A helical minibinder against a lumazine-binding protein

The starting design is an 84-residue minibinder that rests one helix and the following loop against a lumazine-binding protein from Erysipelotrichaceae. The structures and effects on binding described here are inferred by computation, and none has been observed experimentally.

Target sequence: MKQFDAKIITELVDTYMQAVYNGDIETLQTIFYGDAAMYGYLNGYGVMATPQVFYDDINSKPTMKENGDDCQYVITHLQVEGNIASVCMQVEGFYGEATVIDMFHLMKIEGVWKITCKTFSQR

Starting binder sequence: MSNLTEEEREALERIQELILEEKDYFAAFELMDEFGFFDDFQSVFAALYSAESPLGKILSEEEIRELVERAVRRVEERFEEEER

This is the structural model for those sequences.
Amino acid sequence: MKQFDAKIITELVDTYMQAVYNGDIETLQTIFYGDAAMYGYLNGYGVMATPQVFYDDINSKPTMKENGDDCQYVITHLQVEGNIASVCMQVEGFYGEATVIDMFHLMKIEGVWKITCKTFSQR
Amino acid sequence: MSNLTEEEREALERIQELILEEKDYFAAFELMDEFGFFDDFQSVFAALYSAESPLGKILSEEEIRELVERAVRRVEERFEEEER
């Protein structure tokens, strides 16, 4: 059971990274809870937002795929506890140059894992 | 004090060998599940699984070793706290 959820959540994080890389908002909408919190720091400026603001930002510029950015991520922490989980990951080369630390909190809602909170730092 | 059985210690050594030397992650994860160690290795699983992605970072041997060593330590600490 826990191994299956760990695989599902790891795949969800990969889906997140592929969707962001490709500018695929429809896919992102399937993995974020609609009222998810997206709070963090962009170059030292505090941001308290929702997924829609994130989608608008992605749509405001060429995708990483169109730019050919050499973006890589690694999951540095995963903990699954029944119907809740947390993930930490580090992203290098975000839009070619930024480093992002993402901390996700997830819930299994009606049998489906969703990101309910993303706390991040982008430099 | 760690009170791992001989069989459990051998399994942990085999898991480390499978990951660090043989790179047979599937076999390592099966052995973790068999002995009830998977929860202690969740972060190792996530890092190794995601590294196979086109966007996944290829971890150095030292990065993998550090993750594995922390997981082994978690097992040893957990078994110090359990009655045997």
């Amino acid at each position: 059971m826990k191994q299956f959820d760990a695989k599902i959540i790891t795949e969800l994080v990969d889906t997140y990274m592929q969707a962001v890389y490709n500018g695929d908002i429809e896919t992102l909408q399937t993995i974020f809870y609609g009222d998810a919190a997206m709070y963090g720091y962009l170059n030292g400026y505090g941001v308290m937002a929702t997924p829609q603001v994130f989608y608008d930002d992605i749509n405001s510029k060429p995708t990483m795929k169109e730019n050919g950015d050499d973006c890589q991520y690694v999951i540095t922490h995963l903990q699954v506890e029944g119907n809740i989980a947390s993930v930490c990951m580090q992203v290098e080369g975000f839009y070619g140059e930024a480093t992002v630390i993402d901390m996700f909190h997830l819930m299994k809602i009606e049998g489906v894992w969703k990101i309910t909170c993303k706390t991040f730092s982008q430099r | 004090m760690s009170n791992l059985t001989e069989e459990e210690r051998e399994a942990l050594e085999r898991i480390q060998e499978l990951i660090l030397e043989e790179k047979d992650y599937f076999a390592a994860f099966e052995l973790m599940d068999e002995f009830g160690f998977f929860d202690d290795f969740q972060s190792v699983f996530a890092a190794l699984y995601s590294a196979e992605s086109p966007l996944g970072k290829i971890l150095s041997e030292e990065e993998i070793r550090e993750l594995v060593e922390r997981a082994v330590r978690r097992v040893e600490e957990r078994f110090e706290e359990e009655e045997r």

The binder's third helix lies along a helix and a strand of the target. Binder Phe38, Asp39, Phe45 and Tyr49 face the target helix between Lys2 and Glu11, while binder Gln42, Ser43, Ala46 and Ser50 face the strand between Tyr73 and Val80. In the loop, binder Ser53 hydrogen-bonds to target Asp14 and Gln18, and binder Leu55 and Lys57 form backbone hydrogen bonds with target Tyr73. Every mutation below is in the binder, and each mutant is compared with the parent sequence, the best design up to that point.

Phe38Tyr with Lys57Glu is predicted to be deleterious. The new tyrosine keeps contact with target Ala6 but trades Lys2 and Gln3 for Phe4. Glu57 retains the backbone bond to target Tyr73 and the packing on Val74, despite its reversed charge. Either the shifted ring or the new acid could be responsible.

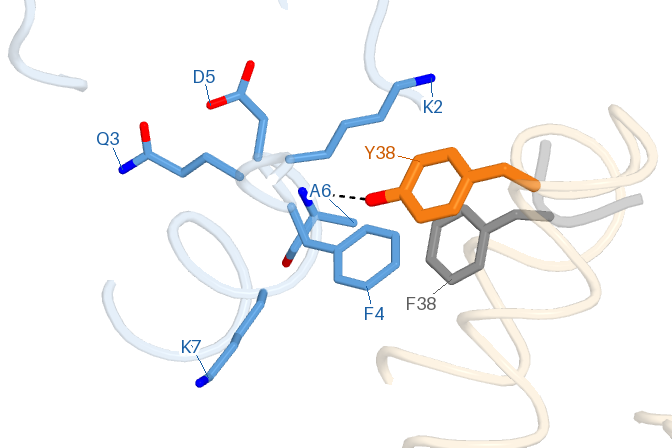
Phe38Tyr beside target Lys2 to Lys7, with the old side chain gray, the new one orange and target residues blue. Here and below, any dashes link polar atoms that lie close in one sampled model; the text follows the consensus of the predictions, so the two can differ.

The mutant carrying Phe29Asp and Gln42Glu ranks worse. Asp29 makes fuller contact with target Gln3, and Glu42 preserves the hydrogen bond to the backbone of target Val80. The losses lie farther along the binder helix, where Phe45 leaves target Ala6 and Lys7, and Tyr49 loses its hydrogen bond to target Glu11.

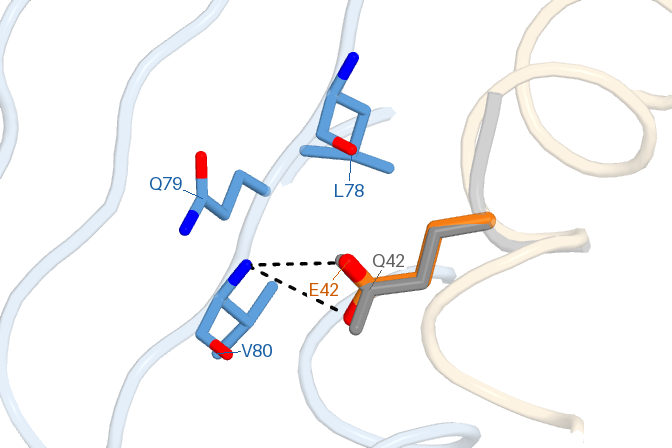
Gln42Glu with target Leu78, Gln79 and Val80.

Together, Phe38Met and Tyr49Phe are predicted to be harmful. Of the target's Lys2, Gln3 and Ala6, Met38 touches only Gln3. Phe49 lacks the hydroxyl that bonded to target Glu11, and its packing shrinks to Thr10. Both mutations thin the coverage of the target helix, and binder Gln42 also slips off target Gln79.

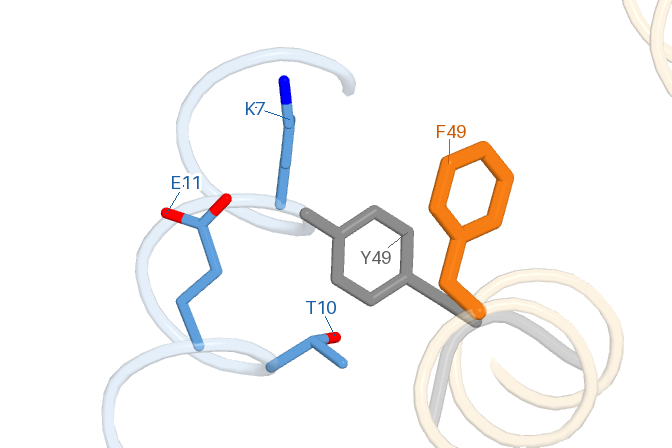
Tyr49Phe with target Lys7, Thr10 and Glu11.

Phe45Lys is predicted to be damaging. The phenyl ring lay on target Ala6 and Lys7, whereas the lysine finds no stable partner. Binder Gln42 and Tyr49 lose contacts too. A ring can cover the methyl of an alanine and the hydrocarbon stem of a lysine, while a flexible cation probably packs less well and may be repelled by target Lys7.

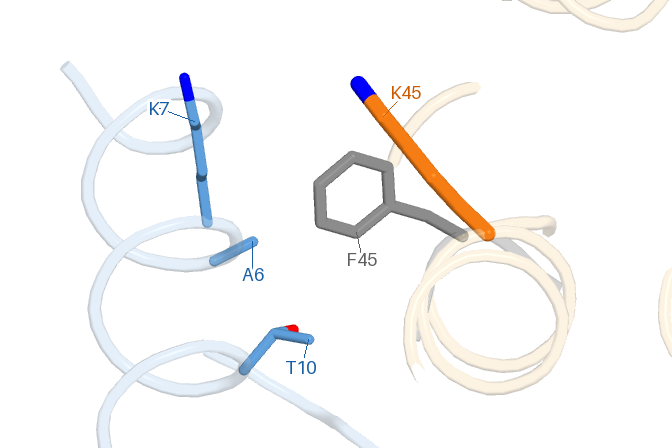
Phe45Lys with target Ala6, Lys7 and Thr10.

Gly56Ser ranks far worse, and the mutant cannot be placed on the target with confidence. The glycine only grazes target Gln72 and Tyr73, so lost contacts do not explain the result. It does sit between the binder residues that bond to the Tyr73 backbone, and the loop may need a conformation that glycine adopts more easily than other residues.

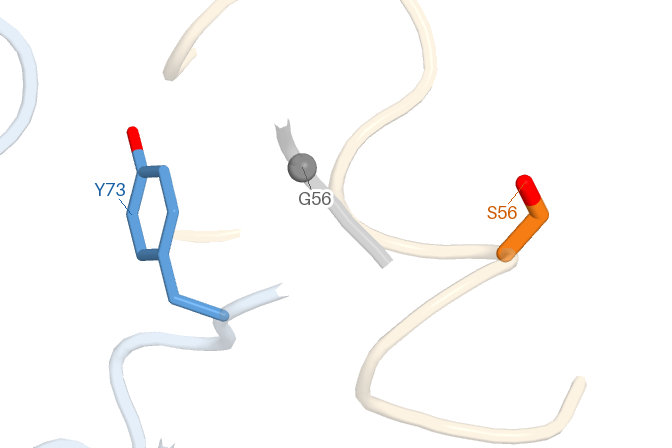
Gly56Ser near target Tyr73, with the mutant overlaid on the parent's pose.

The combination of Phe37Leu, Leu55Gly and Gly56Val is predicted to be deleterious. Position 37 has no lasting target contact in either form. Gly55 keeps its backbone bond but gives up the leucine's packing on target Met17, Gln18, Tyr21 and Tyr73. Val56 now touches Tyr73, yet binder Ser50 leaves that ring and binder Ser53 loses its bond to target Gln18.

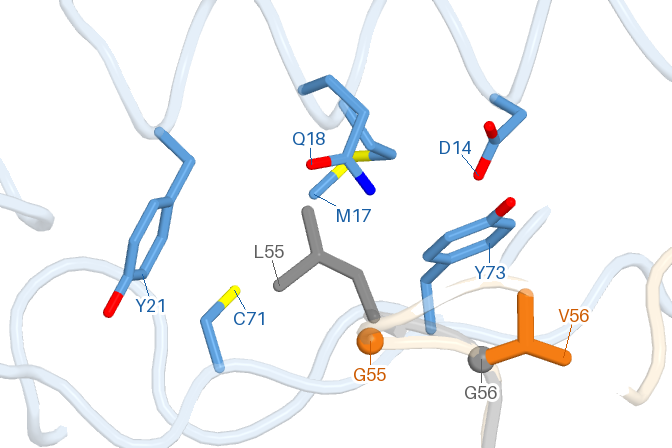
Leu55Gly and Gly56Val with target Met17, Gln18, Tyr21, Tyr73 and nearby residues.

Gln42Met is predicted to be advantageous and becomes part of the parent sequence. The glutamine lay on target Leu78 and Gln79 and hydrogen-bonded to the Val80 backbone. Methionine gives up that bond but packs against Lys2, Ala6, Leu78, Gln79 and Val80, spanning the target's helix and strand. Filling this largely nonpolar site appears to be worth more than the polar contact.

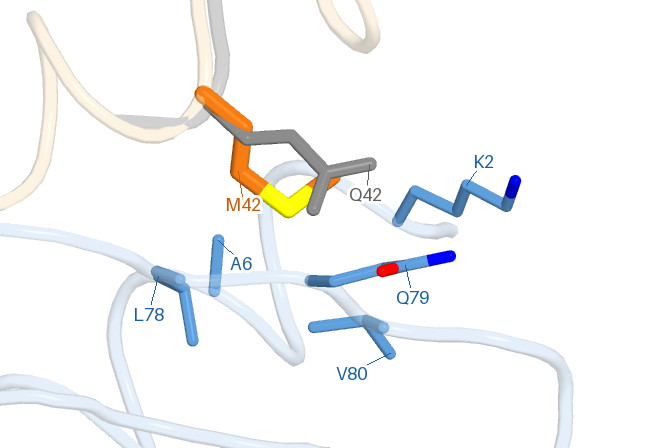
Gln42Met among target Lys2, Ala6, Leu78, Gln79 and Val80.

Pairing Phe38Asn with Ser43Asp is predicted to be very harmful. The phenylalanine covered target Gln3 and Ala6, but the small, polar asparagine merely brushes Gln3. Asp43 still hydrogen-bonds to the backbone of target Leu78. The visible loss is therefore at position 38, although a charge next to the strand may carry its own cost.

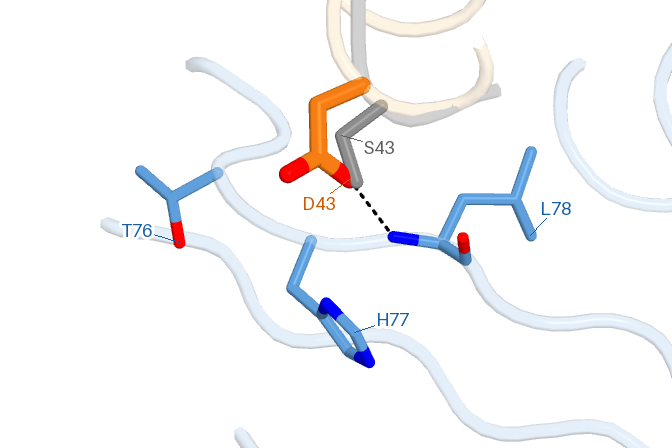
Ser43Asp with target Thr76, His77 and Leu78.

Asp33Arg with Met42Arg ranks much worse, leaving no reliable model of the complex. Asp33 was only in marginal contact with target Gln3, whereas Met42 filled the site between helix and strand. An arginine there would bring positive charge among nonpolar groups and close to target Lys2, a plausible but unproven cause.

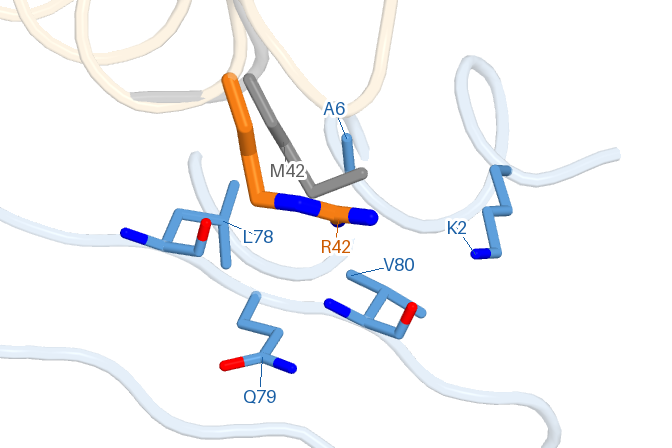
Met42Arg overlaid on the parent's pose, with target Lys2, Ala6 and Leu78 to Val80.

On its own, Leu55Arg is predicted to be damaging. Arginine retains the backbone bond to target Tyr73, packs on Tyr21 and Tyr73, and adds a hydrogen bond to the backbone of target Cys71. It no longer touches Met17 or Gln18. The new bond apparently does not repay the loss of the leucine's compact, nonpolar fit.

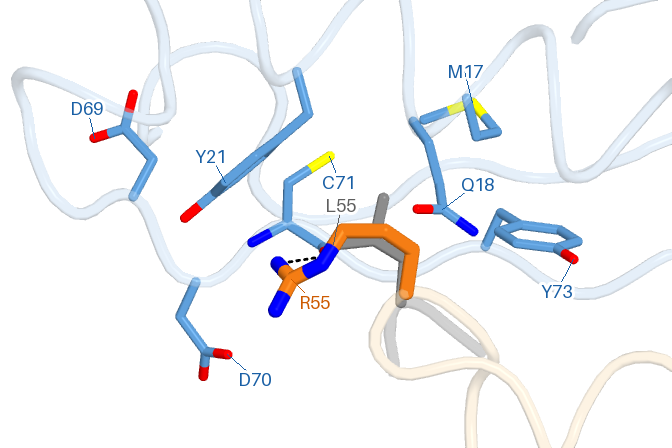
Leu55Arg with target Met17, Gln18, Tyr21, Cys71, Tyr73 and nearby residues.

Phe45Tyr with Leu59Pro is predicted to be beneficial, and both mutations are carried forward. Tyr45 lies on target Ala6 and Lys7 as the phenylalanine did, and Pro59, like the leucine, skims target Val74. The new contact is elsewhere, a hydrogen bond from binder Arg70 to the backbone of target Thr76. Proline may stiffen the loop and help position the next helix, but the two mutations cannot be credited separately.

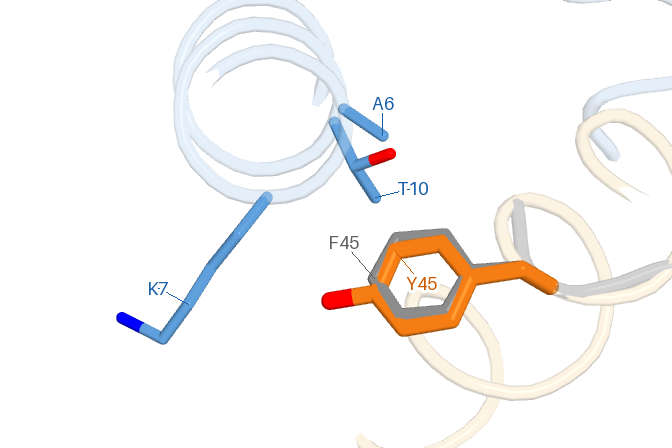
Phe45Tyr with target Ala6, Lys7 and Thr10.

The triple mutant Tyr49Met, Leu55Ile and Leu67Gly ranks worse. Met49 scarcely reaches target Thr10 and loses the tyrosine's contacts with Lys7 and Glu11. Ile55, branched closer to the backbone than leucine, misses target Tyr21, and Gly67 gives up a slight contact with target Thr76. The hydrogen bonds from binder Ser53 to target Gln18 and binder Arg70 to target Thr76 also disappear.

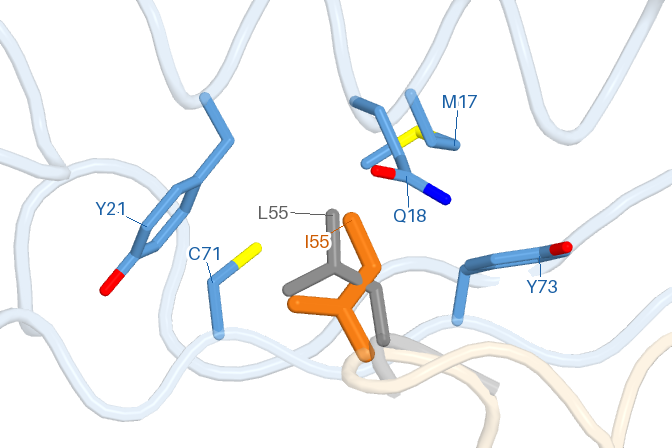
Leu55Ile with target Met17, Gln18, Tyr21, Cys71 and Tyr73.

Asp39Asn with Arg70Gln is predicted to be strongly deleterious. Asn39 still rests on target Lys2 but, being neutral, cannot form the aspartate's salt bridge. The shorter Gln70 no longer reaches the backbone of target Thr76. Two conservative-looking mutations thus remove polar links to both helix and strand, and either loss could dominate.

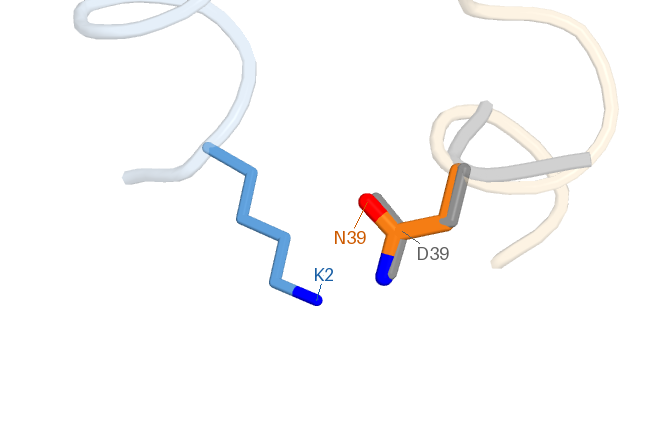
Asp39Asn with target Lys2.

Combining Phe38Leu, Ser50Asp and Leu55Ala is predicted to be severely damaging, with no dependable binding arrangement. In the parent sequence, Phe38 covers target Gln3 and Ala6, Ser50 fits against Tyr73 and Ile75, and Leu55 occupies the patch around Met17 and Tyr21. Shrinking two nonpolar side chains while putting a charge beside Ile75 may weaken the interface along its whole length.

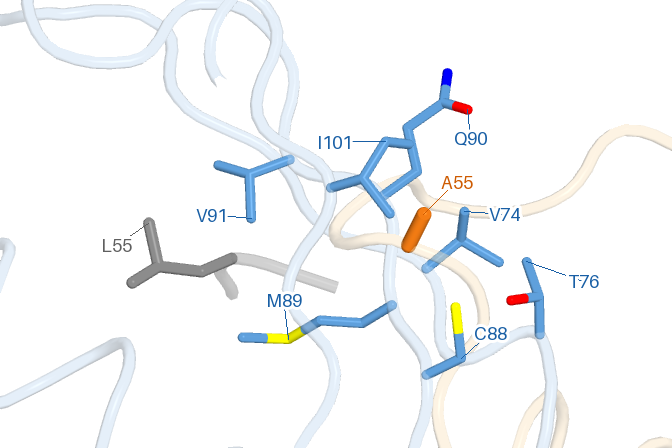
Leu55Ala overlaid on the parent's pose, with target Val74, Thr76, Cys88 to Val91 and Ile101.

Glu52Gln, Lys57Arg and Glu81Ala together are predicted to be helpful, and all three enter the parent sequence. Positions 52 and 81 make no persistent target contact before or after. Lys57 by now packs on target Gln72 and Val74 and forms a salt bridge with Glu92. Arginine keeps these and also packs against Glu92, while binder Pro59 settles onto target Val74. Its broad guanidinium group may fit better, although removing two negative charges could also help against this acidic target.

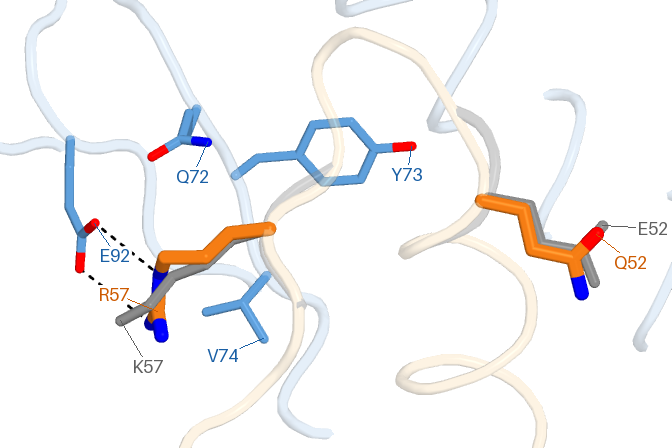
Lys57Arg and Glu52Gln with target Gln72, Tyr73, Val74 and Glu92.

Arg57Tyr ranks far worse. Tyrosine preserves the backbone bond to target Tyr73 and the packing on Val74, but loses Gln72 and all contact with Glu92, including the salt bridge. Binder Met42, Ser43 and Pro59 each shed a contact as well. Bulk alone seems a poor substitute for a long, positively charged side chain here.

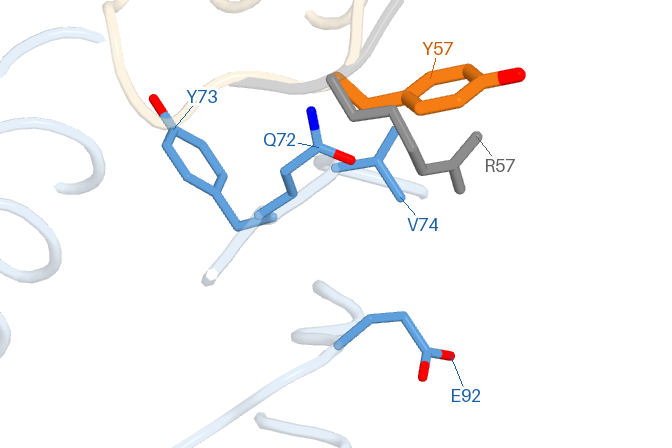
Arg57Tyr with target Gln72, Tyr73, Val74 and Glu92.

Asp39Leu with Gly56Asn is predicted to be highly deleterious. Leu39 touches target Lys2 without pairing with its charge. Asn56 gains packing and a hydrogen bond with target Tyr73, and binder Ala51 meets target Asp14, but binder Met42 comes away from target Ala6 and binder Tyr49 from target Lys7 and Thr10. The gains around the loop seem to come at the expense of the helix's seating.

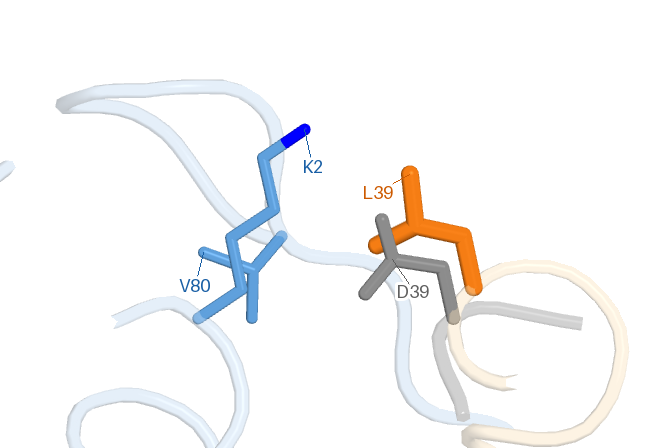
Asp39Leu with target Lys2 and Val80.

The mutant with Met42Glu and Ser43Asp ranks worse. Glu42 hydrogen-bonds to the backbone of target Val80, as the original glutamine did, but loses the methionine's contacts with Lys2, Ala6 and Gln79. Asp43 packs on target His77 and Leu78 without the serine's hydrogen bond, and binder Arg57 packs less closely on target Glu92. Adjacent carboxylates probably suit this partly nonpolar surface poorly.

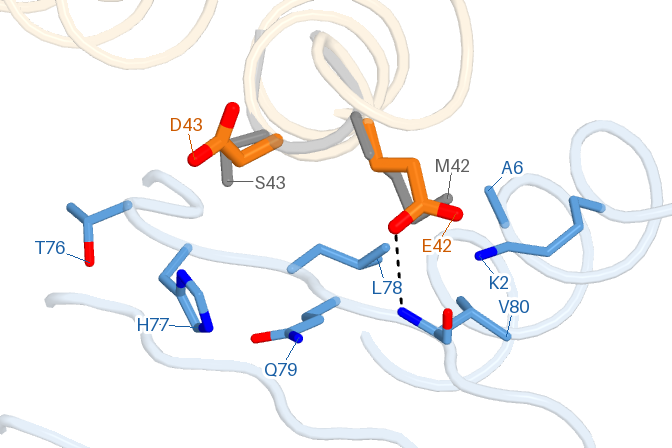
Met42Glu and Ser43Asp with target Lys2, Ala6 and Thr76 to Val80.

Ala46Val with Arg57Ala is predicted to be very damaging. Ala57 retains only the backbone bond to target Tyr73, losing Gln72, Val74 and Glu92. Val46 touches target Ile75 and Leu78 just as alanine did, but binder Met42 and Ser43 lose contacts with the strand. The larger valine may prop the helix away, though removing the arginine could be sufficient explanation.

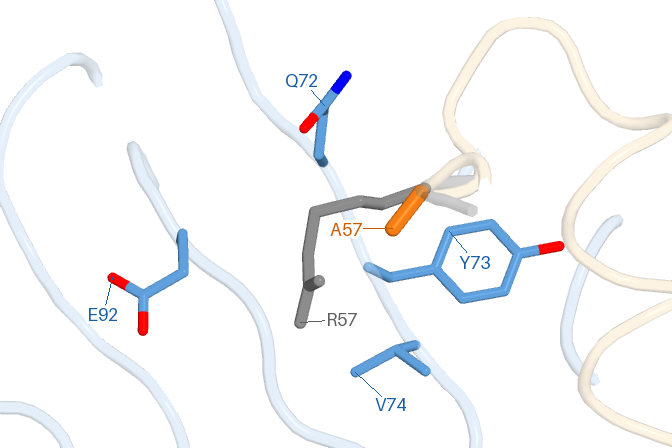
Arg57Ala with target Gln72, Tyr73, Val74 and Glu92.

The best design overall carries Gln42Met, Phe45Tyr, Glu52Gln, Lys57Arg, Leu59Pro and Glu81Ala. It ranks far better than the starting design, and its interface is predicted with confidence.

Final binder sequence: MSNLTEEEREALERIQELILEEKDYFAAFELMDEFGFFDDFMSVYAALYSAQSPLGRIPSEEEIRELVERAVRRVEERFEAEER

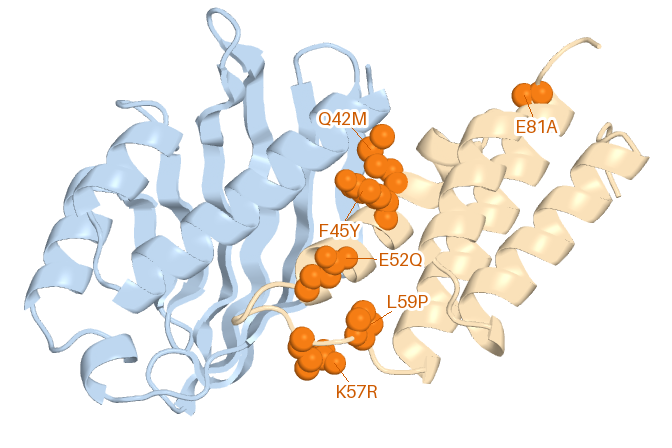
The final complex, with the target pale blue, the binder pale orange and side chains that differ from the start as orange spheres.

For this target, the predictions favor a binder helix that covers nonpolar surface on both the target helix and the nearby strand. Binder Met42 spans the two, a ring at position 45 lies over target Ala6 and Lys7, and binder Leu55 fills the patch formed by target Met17, Gln18, Tyr21 and Tyr73. In the loop, glycine is favored at position 56 and a long positive side chain at 57, facing target Glu92, with the backbone on either side of the glycine bonded to target Tyr73.

Other preferences rest on combined mutations and are less certain. They include binder Phe38 over target Gln3 and Ala6, an acid at 39 for target Lys2, a tyrosine at 49 for target Glu11, small uncharged residues at 43, 46 and 50, and binder Arg70 reaching the backbone of target Thr76. The predictions disfavor charges at binder positions 42, 45 and 55, side chains at 56, removal of either salt bridge, and giving up well-fitted nonpolar packing to gain a hydrogen bond.